# Mutational analysis of a minibinder against a Pleurotus BZIP domain-containing protein

The target is a BZIP domain-containing protein from Pleurotus, possibly a single domain of it, and the binder is an 81-residue helical minibinder.

Target sequence: MGRGRPRLYATPEEKAAANRAKSMRSYYKKRSKLNTNRERRYRAERSKPTILPGATKDTSKMTPLVISTSTSPRRKLISLRVEPTDVAGWMTLVDHTDTDFRLLTGDSTRRLLEFLYKRYTETNHSDTFKDTTIEVQALYKTIKRCEHALLQLCGVAKEFRAAEALGKQIHQALLCLEEVSLYASIGKAEIREAHDAGELIHQSIPY

Starting binder sequence: SAEVVKRIHKELLRYYKERFEVISEYIRSFGEENAEEGAELMSLFSGVSSDEDIREIIDSLDDRELGVLIWYAVQYLESQQ

The site has two largely helical parts. Binder helices 1 and 2 lie against target residues H171 to I186 and the nearby E199 and I201, a surface that mixes nonpolar side chains with glutamates. Binder helices 3 and 4 and the beginning of helix 5 meet target Y27 and L34 and the basic K30, R31, R38 and R41.

All structures and outcomes here are computational predictions, and no binding was measured. Each step makes one mutation in the incumbent, the best binder up to that point, and is judged against it.

## Step 1: N34→E

N34→E, in binder helix 3, is neutral in the calculation. The asparagine has no persistent target contact, whereas the glutamate forms a salt bridge with target R41. Binder E21 and E37 gain packing on target H171 and L34, respectively, but binder E65 loses its salt bridge with target R38. The gains and the loss may offset each other. The starting design remains the incumbent.

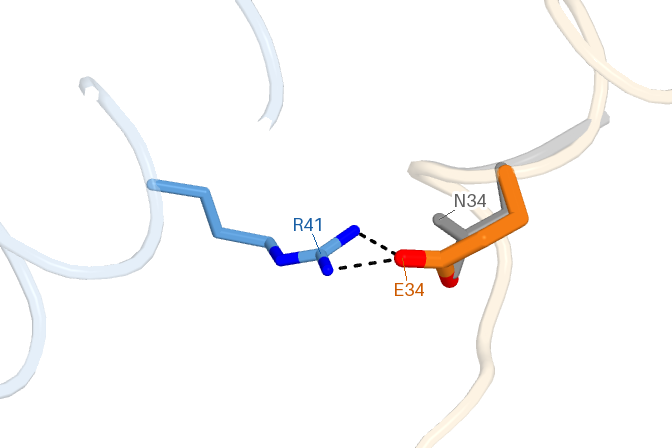
N34→E beside target R41, with the old binder overlaid on the new pose; in all close-ups the old side chain is gray, the new one orange and target residues blue. In every panel, a dashed line is a polar contact in that particular model; the text counts only contacts that most of the models share.

## Step 2: R28→H

The calculation disfavors R28→H, in helix 2. The arginine hydrogen-bonds to target H171, packs against L174 and E178, and forms a salt bridge with E178. Histidine keeps only the packing on E178, and the pose shifts. Being shorter and mostly uncharged, it probably cannot bridge these target residues as arginine does. R28 is retained.

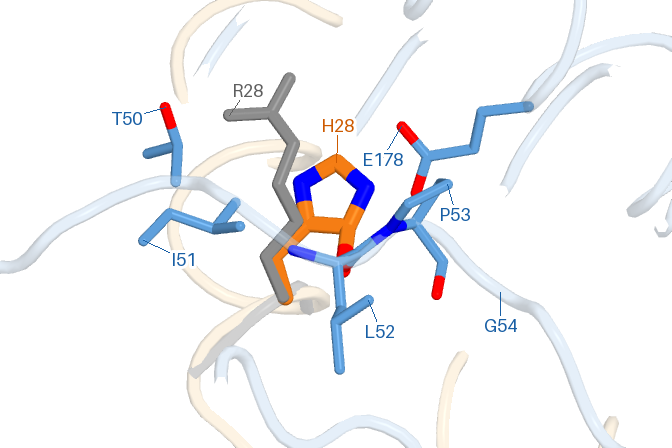
R28→H with target T50 to G54 and E178, the old binder overlaid on the new pose.

## Step 3: L77→N

L77→N, in helix 5, is expected to hurt. The leucine only grazes target S185, while the asparagine packs against it and hydrogen-bonds to target S126. Binder Y16 and K17 also gain hydrogen bonds. However, binder H9 loses its hydrogen bond to the backbone of target L182, and binder E21 and V74 lose their packing on target L175 and S185. The new polar contacts apparently do not compensate, and the mutation is discarded.

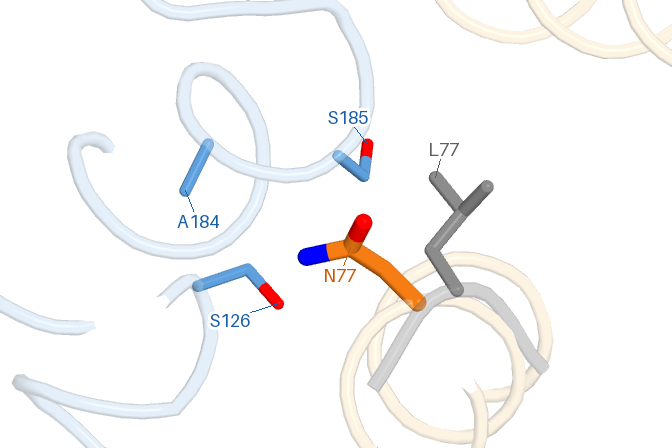
L77→N with target S126, A184 and S185, the old binder overlaid on the new pose.

## Step 4: I57→D

I57→D, in helix 4, is disfavored by the calculation. The isoleucine packs against the ring of target Y27, whereas the aspartate makes only marginal contact with target Y27 and R20. Although this part of the target is basic, the acid finds no salt bridge, and the lost packing is a likely cost. I57 stays.

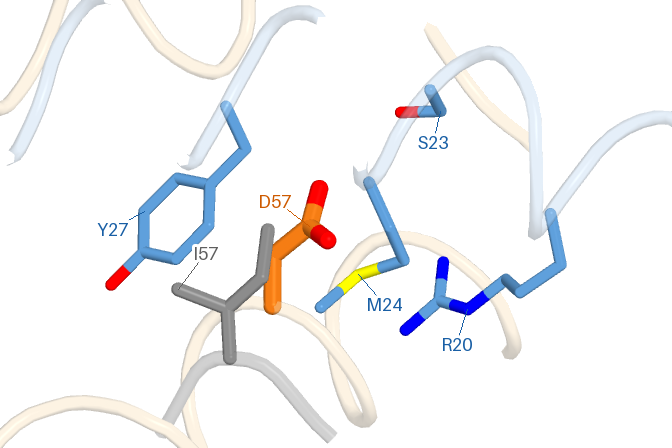
I57→D with target R20, S23, M24 and Y27.

## Step 5: K17→Y

The calculation strongly disfavors K17→Y, in helix 1. The lysine forms a salt bridge with target E199 and a hydrogen bond to its backbone. With tyrosine, the binder cannot be placed reliably, so no new contacts can be described. A rigid, neutral ring is presumably a poor substitute for a flexible cation beside this acidic loop residue. The incumbent is unchanged.

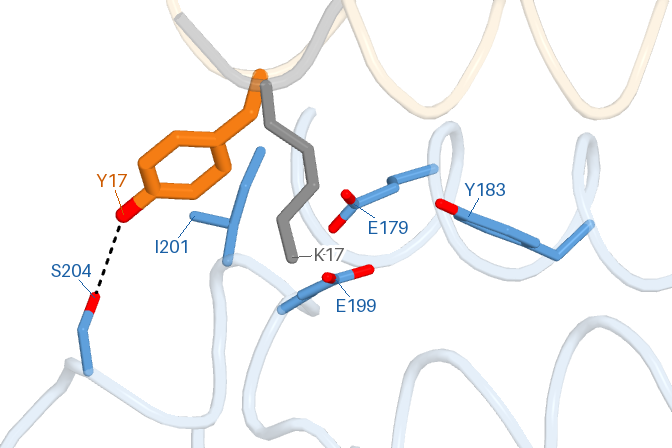
K17→Y with target E179, Y183, E199, I201 and S204.

## Step 6: Y16→W

Y16→W, in helix 1, is favored by the calculation. The tyrosine packs against target E179 and L182, and the tryptophan keeps both contacts while also reaching I201. The pose shifts, removing the hydrogen bond from binder H9 to target S185 and the packing of binder I70 and V74 on target L182 and S185. The wider nonpolar coverage of the indole plausibly outweighs these losses. This variant becomes the incumbent.

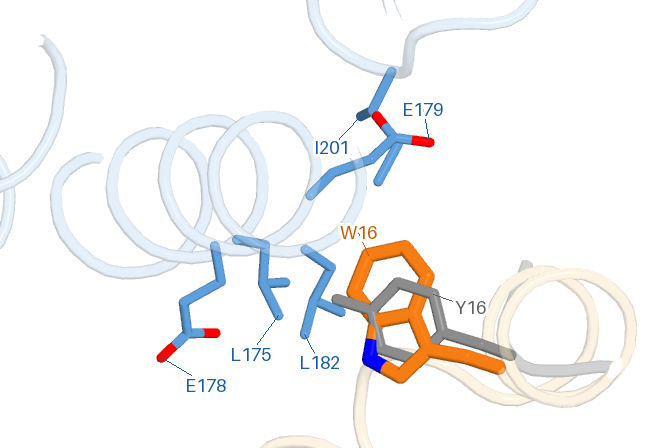
Y16→W with target L175, E178, E179, L182 and I201.

## Step 7: L13→I

L13→I, one helical turn from W16, is expected to help. Both isomers pack against target L182, Y183 and I186, so the contacts alone do not explain the gain. The pose shifts again, which suggests that the β-branched side chain seats helix 1 differently on this hydrophobic patch. I13 is carried forward with W16.

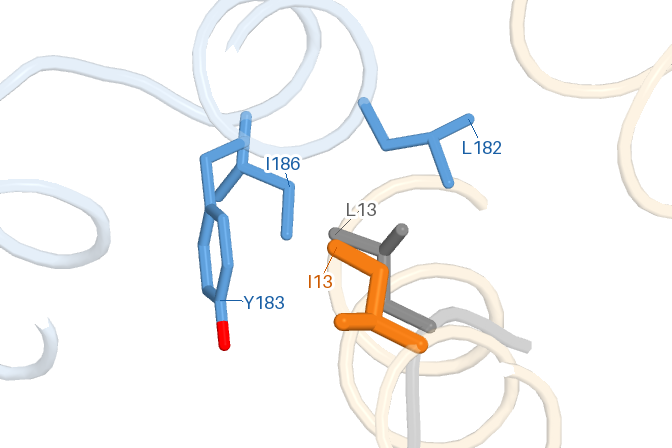
L13→I with target L182, Y183 and I186.

## Step 8: K6→I

K6→I, early in helix 1, leaves the prediction essentially unchanged. Lysine and isoleucine both just brush target I186, so the added hydrophobicity yields no real packing. Binder H9 recovers its hydrogen bond to target S185 without evident benefit. The incumbent keeps K6.

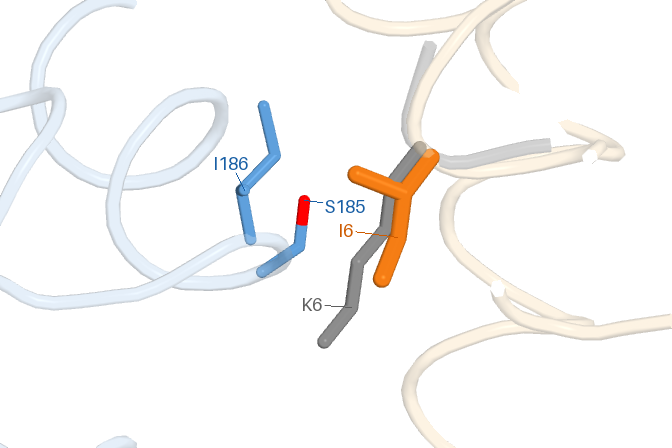
K6→I with target S185 and I186.

## Step 9: K6→R

K6→R is expected to hurt. Arginine preserves the positive charge and, like lysine, makes only glancing contact with target I186. The contacts do not account for the decline, and the mutation is not adopted.

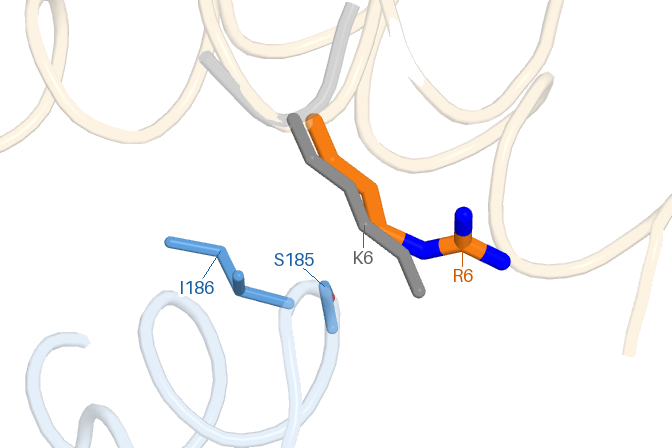
K6→R with target S185 and I186.

## Step 10: R28→I

R28→I is strongly disfavored by the calculation. Isoleucine keeps the packing on target L174 and adds Y140 and K141, but gives up the hydrogen bond to H171 and the salt bridge with E178. The pose shifts. Binder H9 and W16 gain contacts, while binder F20, E36 and Q81 lose theirs with target I201, R41 and S126, respectively. Together with the histidine variant, this points to a need for the reach and charge of arginine, which is retained.

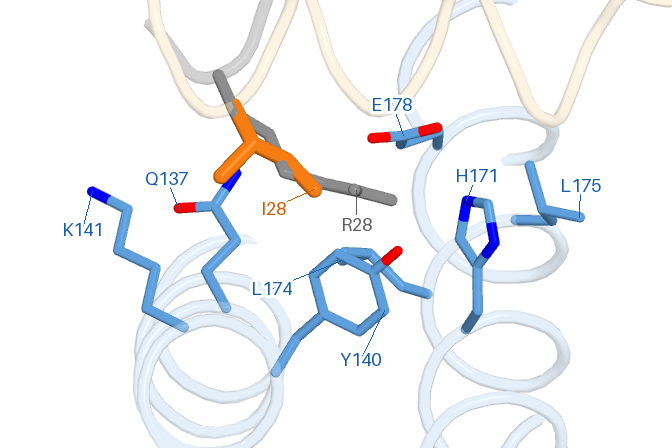
R28→I with target Q137, Y140, K141, H171, L174, L175 and E178.

## Step 11: I13→E

I13→E is expected to hurt severely. The isoleucine rests on target L182, Y183 and I186, and with glutamate in its place the model finds no dependable binding pose. A carboxylate would be costly to bury on this nonpolar patch and might also be repelled by target E179. The incumbent keeps I13.

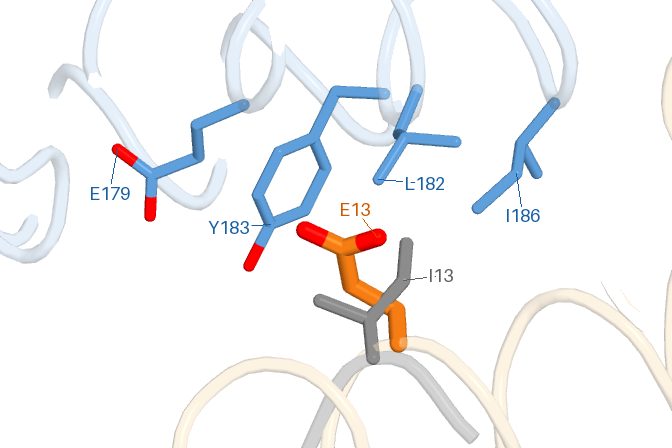
I13→E with target E179, L182, Y183 and I186.

## Step 12: I57→L

The calculation disfavors I57→L. Leucine packs against target Y27 just as isoleucine does, so the contacts offer no explanation. Since aspartate is also disfavored, the position may depend on the particular shape of isoleucine as well as its hydrophobicity. I57 is kept.

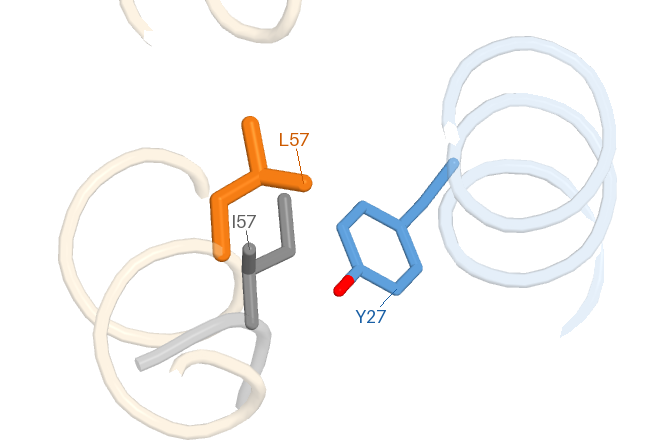
I57→L with target Y27.

## Step 13: S24→T

S24→T, in helix 2, is strongly disfavored. The serine hydrogen-bonds to target E178, which the threonine scarcely contacts. Neighboring contacts also rearrange: binder W16 and F20 leave target I201, W16 picks up target L175 and E178, binder K17 picks up I201, and binder K10 loses its packing on target E190. The extra methyl group may keep the hydroxyl from its partner and disturb the surrounding fit. The incumbent retains S24.

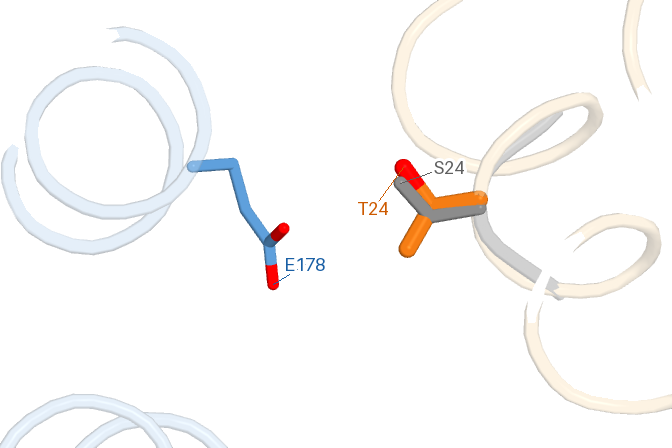
S24→T with target E178, the old binder overlaid on the new pose.

## Step 14: F20→R

F20→R, in helix 2, is expected to help. The phenylalanine packs against target L175 and I201, and the arginine keeps both contacts, presumably through its aliphatic stem. No new salt bridge appears, so the contacts leave the gain unexplained, although a positive charge may suit a surface that carries target E178, E179 and E199. Binder R20 joins I13 and W16 in the new incumbent.

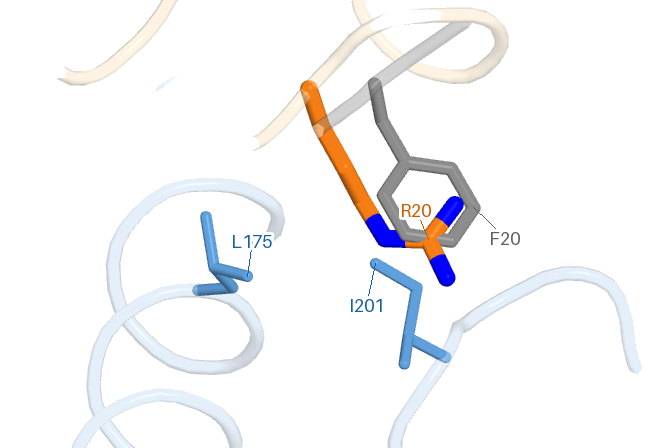
F20→R with target L175 and I201.

## Step 15: I13→W

The calculation strongly disfavors I13→W. In the incumbent, the isoleucine packs against target L182 and Y183, whereas the tryptophan variant has no reliable pose. The indole is probably too large for a site that accommodates leucine and isoleucine. The mutation is discarded.

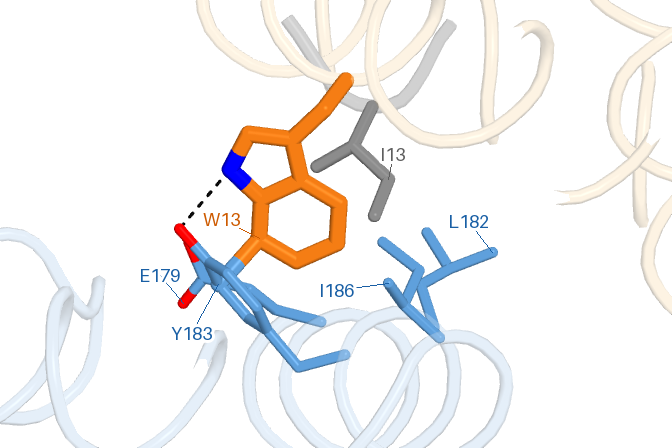
I13→W with target E179, L182, Y183 and I186.

## Final design

The best design overall carries L13→I + Y16→W + F20→R. The calculation favors it strongly over the starting design and predicts its interface with confidence.

Final binder sequence: SAEVVKRIHKELIRYWKERREVISEYIRSFGEENAEEGAELMSLFSGVSSDEDIREIIDSLDDRELGVLIWYAVQYLESQQ

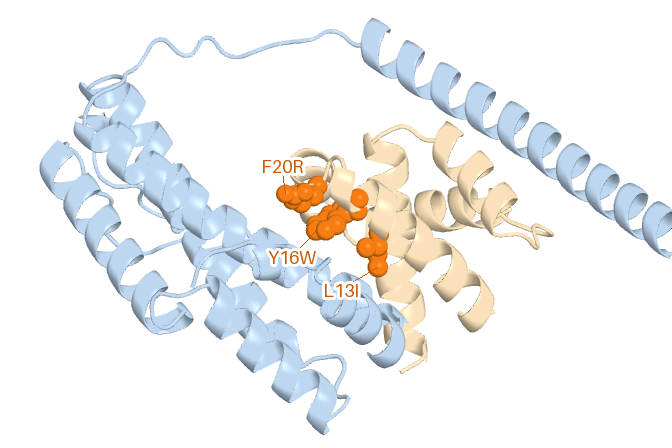
The final complex, with the target in pale blue, the binder in pale orange and the side chains that differ from the start as orange spheres.

## What the predictions favor

On helices 1 and 2, the predictions favor closely fitted nonpolar packing. Binder position 13 takes a medium-sized aliphatic side chain against target L182 and Y183, with isoleucine preferred to leucine. Position 16 benefits from tryptophan, which spans target E179, L182 and I201. At position 20, arginine is preferred to phenylalanine while covering the same target L175 and I201.

Alongside this packing, the predictions favor cations and hydrogen-bond donors facing the target's glutamates. Binder K17 pairs with target E179 and the backbone of E199, binder S24 hydrogen-bonds to target E178, and binder R28 links target E178, H171 and L174.

On the other part of the site, isoleucine is the preferred residue of those tried at binder position 57, against target Y27. In the final model, binder L41 and L44 add nonpolar packing, and binder E40, D53, D62 and E65 pair with target arginines, although no step tests these positions.

The substitutions most strongly disfavored are glutamate or tryptophan at binder position 13, tyrosine at 17, threonine at 24 and isoleucine at 28. Histidine at 28, aspartate or leucine at 57, arginine at 6 and asparagine at 77 are also expected to hurt. Similar side chains are therefore not safely interchangeable here, and a new salt bridge or hydrogen bond, as at binder positions 34 and 77, need not improve the prediction when other contacts are lost.